# Shaping a helical minibinder against an arabinose-binding domain

A phenylalanine in a surface loop, with a second just two residues along, marked the middle of this site. The target was an alpha-L-arabinofuranosidase B arabinose-binding domain-containing protein from Actinomycetes, possibly represented by a single domain. All structures and binding effects described here were computed by a prediction model, not measured in a laboratory.

Target sequence: MTRRPADGTPNFGIPVADGVTPYRLRSHNVADRYIRHWEFRGRIDANVTAPADSQFRIVTGLAGTGTVSLESTSNPGYYLRHKNYEIWVERNDGSTLYRNDASFFRPAGLADSTGVSFESFNFAGRYLRHDEQLLYVQVPSTATDRADATFHLE

Starting 64-residue minibinder: MKVFKEMSDKELKAFFKVRLPAVIEAAKEVKKQQGLSDEEFKAFLAEQLELYEKKKNSILKAVQ

The binder's first helix lay across that central phenylalanine, Phe121, and the target's Phe105, Asn122 and Phe123. Its second helix formed salt bridges to target Glu119 and Arg126, while its N-terminal loop ran beside target Thr65 and Gly66. Each trial mutated the working design, meaning the best design up to that point, and was judged against it.

## Trial 1: D9Y and S58P

With D9Y in the first helix and S58P in the second, the binder ranked far lower. Neither position had a lasting target contact before or after, but the binder shifted. Its Phe44 gained packing against target Tyr85 and Phe123, while its N-terminal loop lost contacts with target Thr65 and Phe105. Proline cannot donate a backbone hydrogen bond and may have distorted the helix, although it was not tested alone.

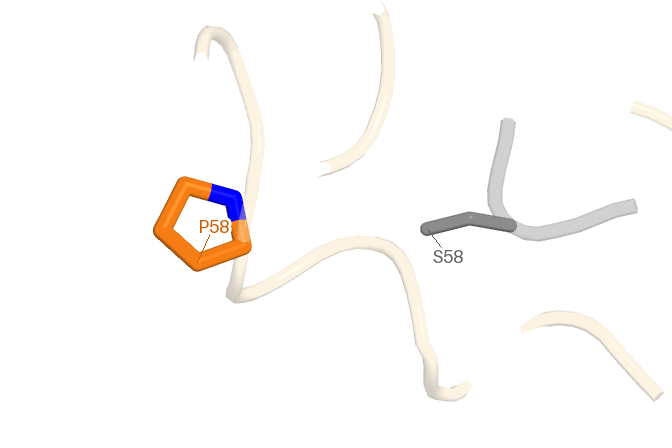
S58P with the old binder overlaid on the new pose, the old side chain gray and the new one orange; target residues, blue in other close-ups, are too distant to appear. In every panel, a dashed line is a polar contact in that particular model; the text follows the consensus of the predictions, so the two can differ.

## Trial 2: K2E, A22L and E29Q

Predicted binding was sharply reduced by K2E, A22L and E29Q, and the binder could no longer be placed reliably. Its loop residue Lys2 had rested against target Thr65 and shared a backbone hydrogen bond with target Gly66. In the first helix, Ala22 had met target Asn100 and Phe121, and Glu29 had met target Leu97. Crowding at position 22 was plausible, but this trial could not separate it from the charge changes.

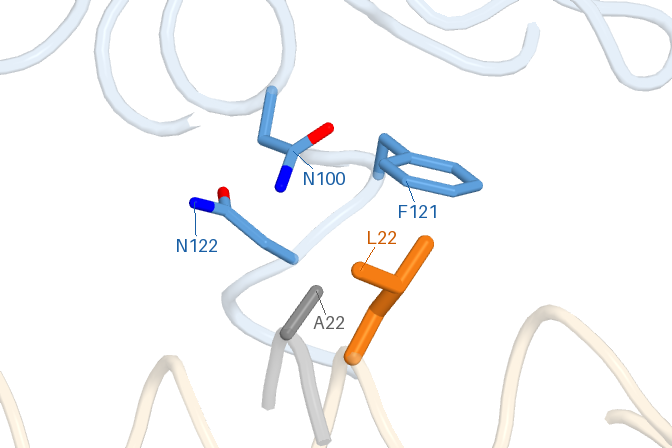
A22L beside target Asn100, Phe121 and Asn122.

## Trial 3: Q64S

Q64S left predicted binding essentially unchanged and was not kept. Neither glutamine nor serine at the binder's C-terminus engaged the target consistently, so the exchange probably had little to disturb.

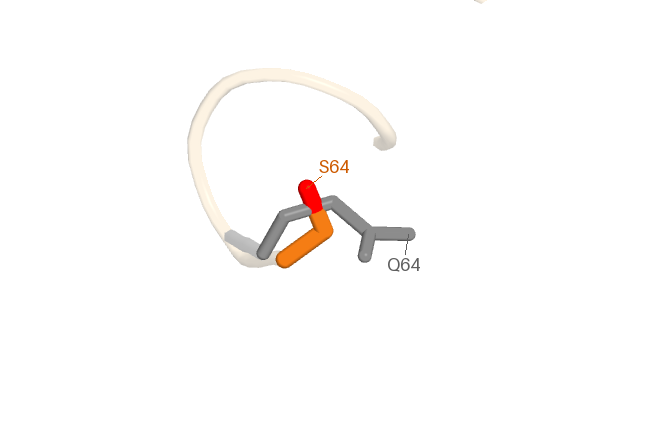
Q64S with the old binder overlaid on the new pose and no target residue near enough to draw.

## Trial 4: E47D and K55H

The calculation strongly disfavored E47D with K55H, both in the second helix. Binder Glu47 had formed a salt bridge to target Arg126, whereas aspartate, equally charged but one carbon shorter, found no steady partner. Binder Lys55 had paired with target Glu119 and leaned on target Phe105. Histidine touched target Phe12 and Phe105 but lost the salt bridge, and binder contacts with target Thr65 and Thr67 also dropped away. Reach as well as charge seemed to matter along this helix.

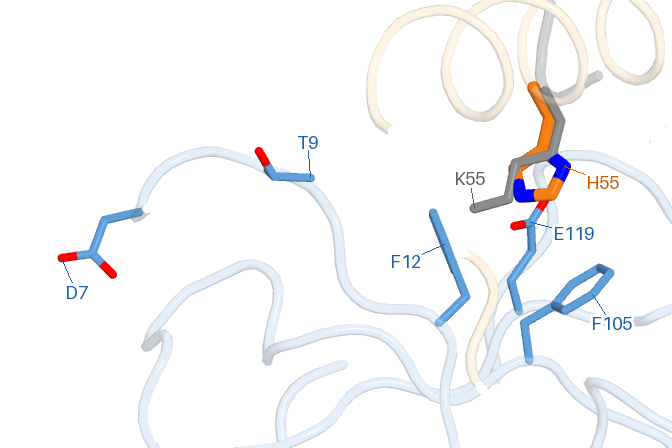
K55H among target Asp7, Thr9, Phe12, Phe105 and Glu119.

## Trial 5: Q34E, F44L and I59P

The variant carrying Q34E, F44L and I59P underperformed heavily in silico, yielding no trustworthy complex. Gln34 in the first helix had hydrogen-bonded to target Asn84. In the second, Phe44 had lain against target Arg126, while Ile59 had no regular contact. A helix-breaking proline was one possible cause, but changes to either contact could have contributed.

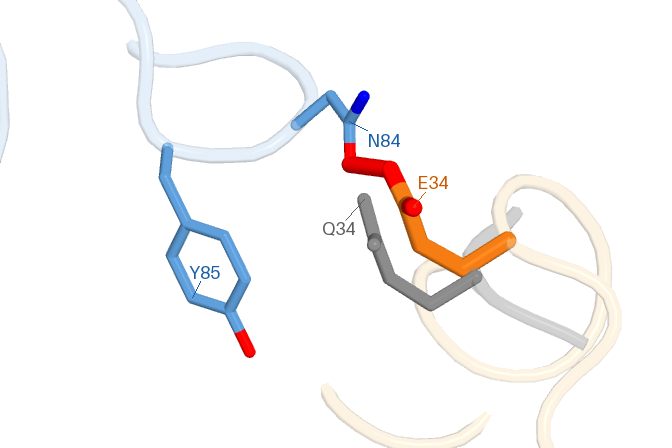
Q34E near target Asn84 and Tyr85.

## Trial 6: A22L

On its own, A22L ranked far below the working design, which was still the starting sequence. Alanine's methyl group had sat against target Asn100 and Phe121, and with leucine no dependable binding mode emerged. The first helix probably approached the target too closely here to admit a larger side chain. This mutation could account for the result of trial 2, though that did not show the other two to be harmless.

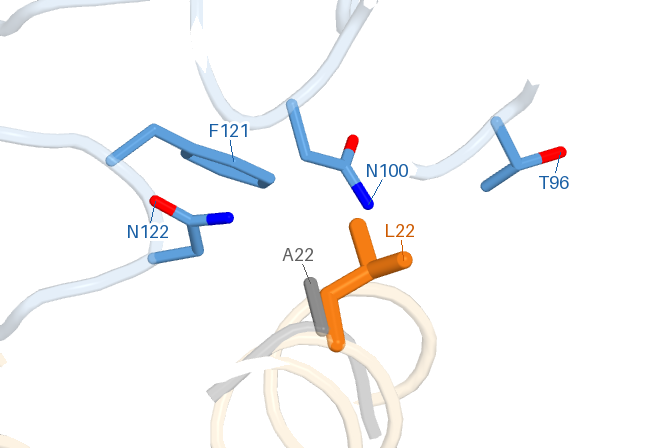
A22L overlaid on the earlier design's pose, with target Thr96, Asn100, Phe121 and Asn122.

## Trial 7: L51F

The modelled interface improved with L51F, which entered the working design. Leucine in the second helix had covered target Ala124 and Gly125. Phenylalanine kept those contacts and extended to target Val139, although binder Lys2 lost its packing against target Thr65. Alanine and glycine leave the backbone accessible, and a broad, flat ring probably covered that surface more fully.

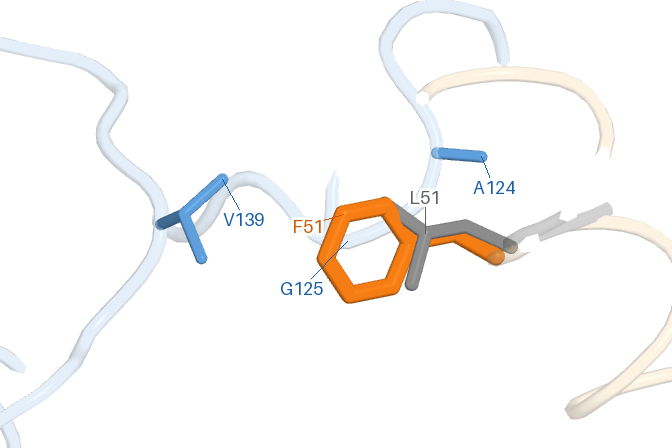
L51F with target Ala124, Gly125 and Val139.

## Trial 8: M1G and F15W

Together, M1G and F15W greatly reduced predicted binding and left the binder's position uncertain. Its N-terminal Met1 had only grazed target Thr65, Gly66 and Thr67, whereas Phe15 in the first helix had nestled among target Gly66, Phe105 and Phe121. Overfilling that aromatic cluster with tryptophan seemed the likelier explanation, though neither mutation was isolated.

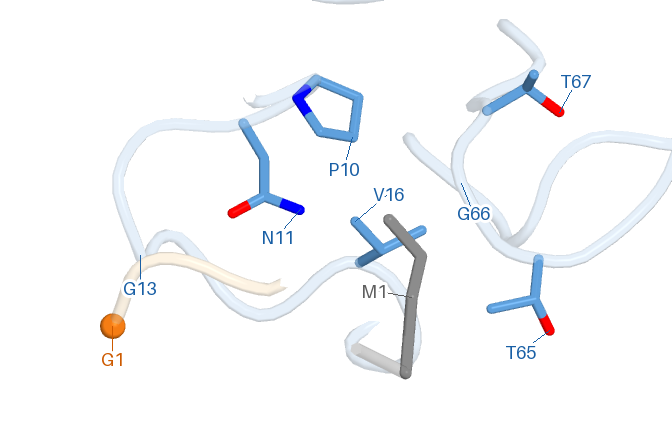
M1G overlaid on the earlier design's pose, with target residues including Thr65, Gly66 and Thr67.

## Trial 9: Q48L

Q48L was strongly disfavored by the calculation. Glutamine in the second helix had packed against target Phe123 and Ala124, and the leucine variant gave no convincing complex. In the starting design, this glutamine had also hydrogen-bonded to the backbone of target Ala124. That suggested a need for its polar tip or slender shape, neither of which leucine offers.

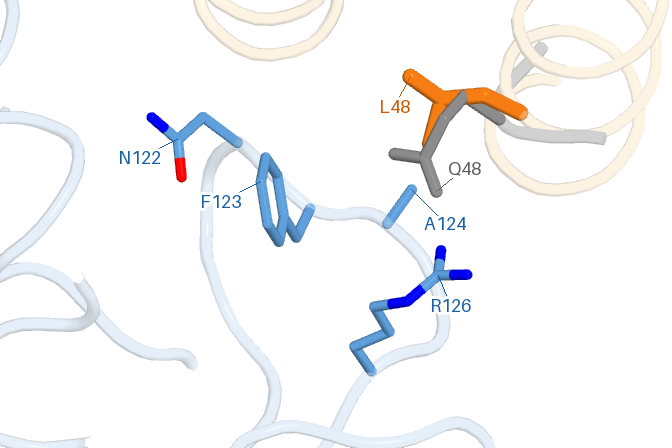
Q48L overlaid on the earlier design's pose, with target Asn122, Phe123, Ala124 and Arg126.

## Trial 10: V3T and M7F

A binder with V3T and M7F in its N-terminal loop outperformed the working design in silico, and both mutations were carried forward. Position 3 traded a faint contact with target Asn11 for an equally faint one with target Phe12. Binder Met7 had only brushed target Thr65, whereas Phe7 packed against it, and binder Lys2 regained its contact there. The rigid ring may have helped seat the loop, but the gain belonged to the pair.

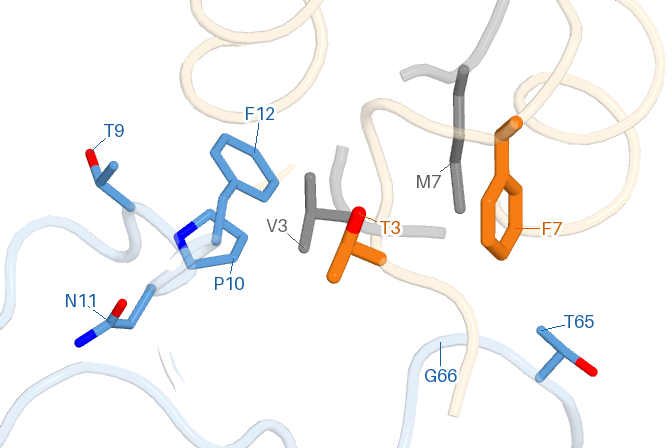
V3T and M7F with target Thr9, Pro10, Asn11, Phe12, Thr65 and Gly66.

## Trial 11: L12F, R19M and P21E

Predicted binding was improved by L12F, R19M and P21E, and all three first-helix mutations joined the working design. Binder positions 12 and 21 had no persistent target contact in either form. Met19 preserved Arg19's packing against target Phe105 and Phe121 but gave up hydrogen bonds to the backbone of target Ser120 and Phe121. Elsewhere, binder Ala22 gained contact with target Asn100 and binder Ile59 with target Phe105, while binder Phe44 and Gln48 parted from target Arg126 and Ala124, respectively.

Methionine may have suited the aromatic patch by covering it without burying a charge, and removing proline may have steadied the helix. Their shares remained unresolved.

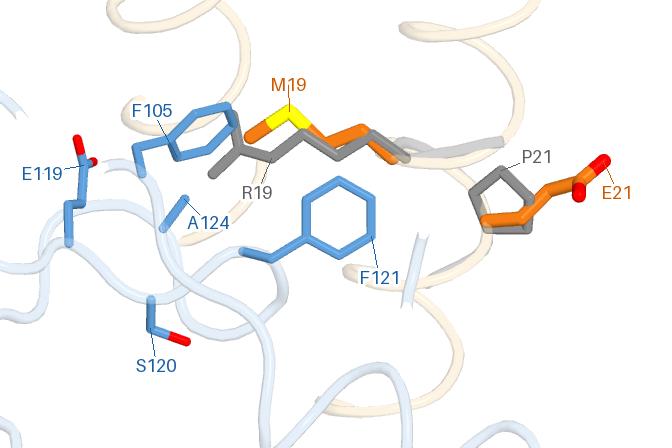
R19M and P21E with target Phe105, Glu119, Ser120, Phe121 and Ala124.

## Trial 12: F51H

With F51H, the modelled interface deteriorated. Histidine still lay over target Ala124 and Gly125 but missed Val139, just as leucine had. The three side chains seen at this second-helix position suggested that the useful feature was a nonpolar group large enough to reach the valine.

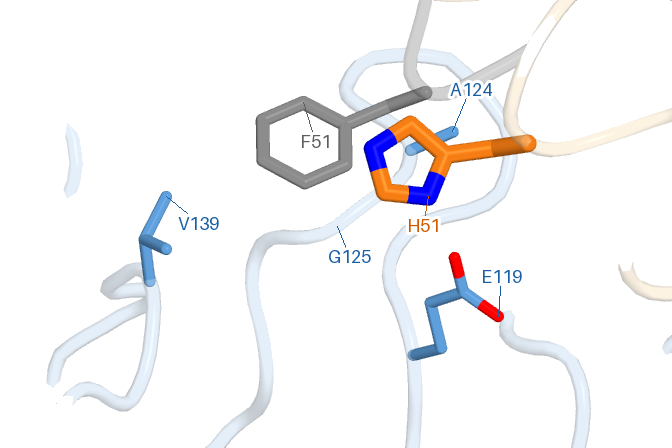
F51H with target Glu119, Ala124, Gly125 and Val139.

## Trial 13: E29Q and Q33E

The pairing of E29Q and Q33E ranked about level with the working design and was not adopted. Binder Gln29 rested on target Leu97 as glutamate had, and binder position 33 lost only a glancing contact with target Asn84. Moving a negative charge one turn along the first helix apparently mattered little.

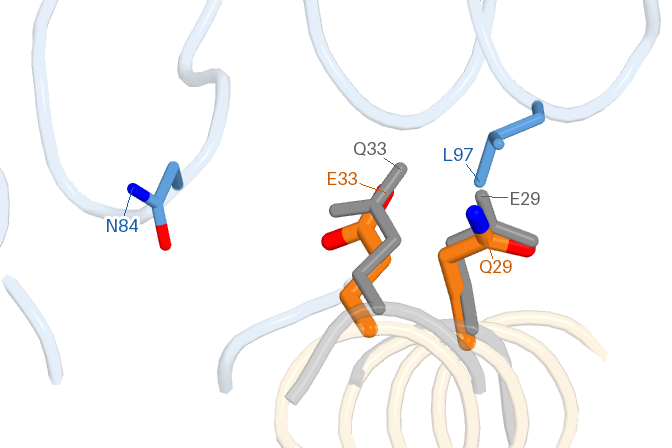
E29Q and Q33E near target Asn84 and Leu97.

## Trial 14: Q34R

The calculation was largely indifferent to Q34R, so glutamine stayed. By this stage, Gln34 near the end of the first helix only skimmed target Tyr85. Arginine packed against that ring and hydrogen-bonded to target Asn84. These added contacts brought no evident benefit, perhaps because restraining a long, flexible side chain carries its own cost.

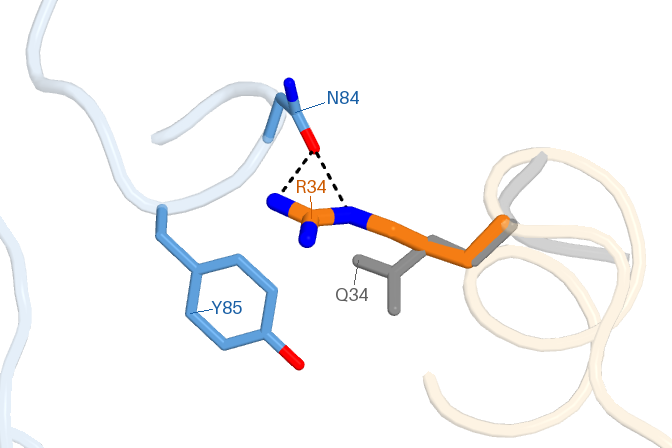
Q34R beside target Asn84 and Tyr85.

## Trial 15: V18M, M19I and A26Y

Combining V18M, M19I and A26Y in the first helix gave a design that ranked lower. Binder position 18 still met target Phe121, and position 19 still met target Phe105 and Phe121. Binder Tyr26 retained alanine's contacts with target Asn122 and Phe123 and added His82 and Leu97. The second helix also gained packing, but binder Phe4 lost target Gly66 and Phe105, and binder Phe7 lost target Thr65. Loosening of the N-terminal loop may have outweighed the gains.

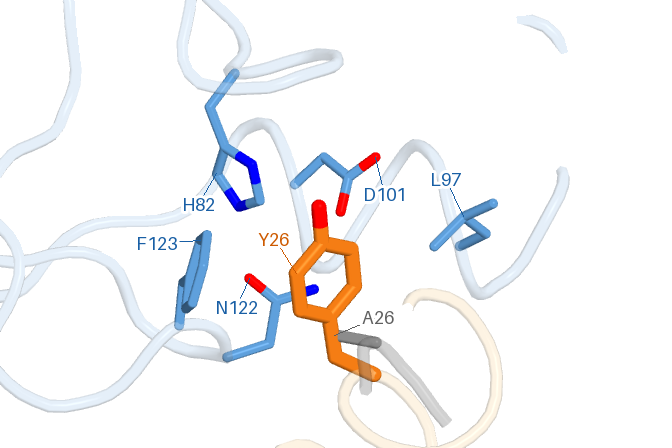
A26Y among target His82, Leu97, Asp101, Asn122 and Phe123.

## Trial 16: F4H, V18W and Q48L

F4H, V18W and Q48L reduced predicted binding severely, and no reliable arrangement of the two chains was found. Binder Phe4 had tied the N-terminal loop to target Phe12, Gly66 and Phe105, while binder Val18 and Gln48 had touched target Phe121 and Phe123, respectively. Q48L alone had caused a similar collapse in trial 9, so little could be concluded about its companions.

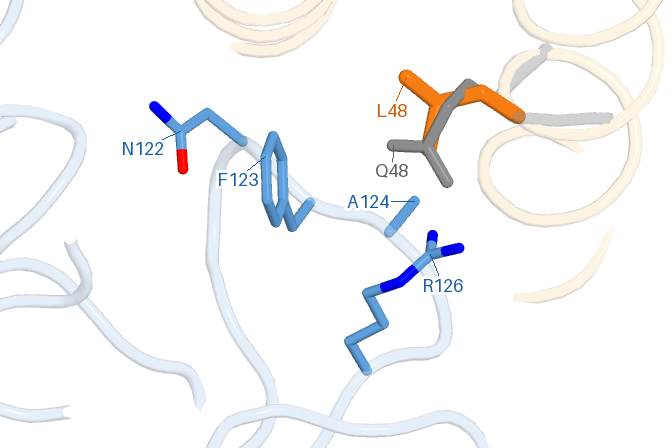
Q48L from this variant overlaid on the earlier design's pose, with target Asn122, Phe123, Ala124 and Arg126.

## Trial 17: A22Q, Y52H and I59E

The design with A22Q, Y52H and I59E underperformed by a wide margin in silico and could not be positioned with confidence. Binder Ala22 had fitted against target Asn100 and Phe121. In the second helix, Tyr52 had scarcely reached target Ala124, and Ile59 had packed against target Phe12 and Phe105. Glutamine may have crowded position 22, as leucine seemed to, and a charge at position 59 would be expected to suit those rings poorly.

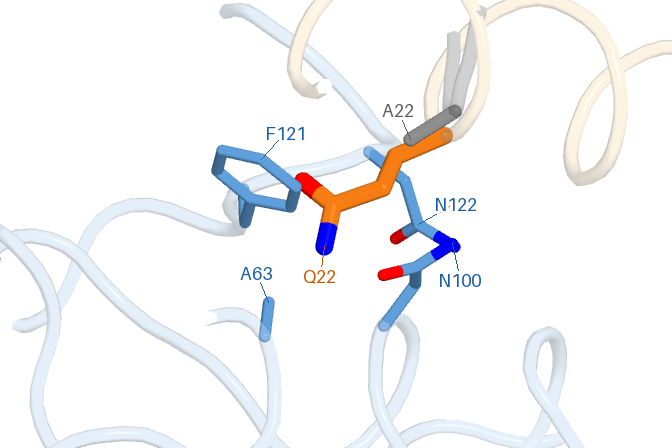
A22Q overlaid on the earlier design's pose, with target Ala63, Asn100, Phe121 and Asn122.

## The final design and what the target wanted

The best design came from trial 11 and carried V3T, M7F, L12F, R19M, P21E and L51F. It ranked far above the start, with a confidently predicted interface.

Final sequence: MKTFKEFSDKEFKAFFKVMLEAVIEAAKEVKKQQGLSDEEFKAFLAEQLEFYEKKKNSILKAVQ

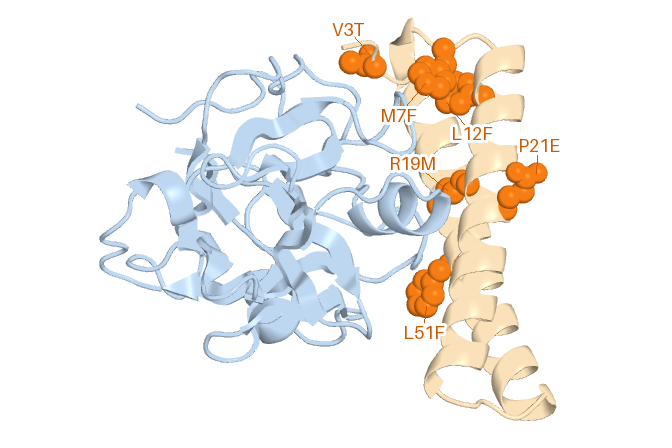
The whole final complex, with the target pale blue, the binder pale orange and side chains that differ from the start as orange spheres.

The predictions favored nonpolar cover for target Phe105 and Phe121, supplied by binder Phe15 and Met19 and bordered by Phe4, Val18 and Ile59. They favored a small side chain at binder position 22 and a large nonpolar ring at 51 that reached target Val139. Glutamine was much preferred to leucine at 48. These last three preferences had the firmest support, since each was tested by a single mutation.

Combined mutations pointed to long, charged side chains at binder positions 47 and 55, opposite target Arg126 and Glu119, and to an N-terminal loop seated against target Thr65 and Gly66. The substitutions tried at binder positions 29, 33, 34 and 64 made little computed difference.

The calculations argued most directly against bulk at binder position 22, leucine at 48 and histidine at 51. With less certainty, they also argued against prolines within the helices, tryptophan at 15, a charge at 59, shortened salt-bridging side chains, and extra helix contacts gained at the expense of the loop.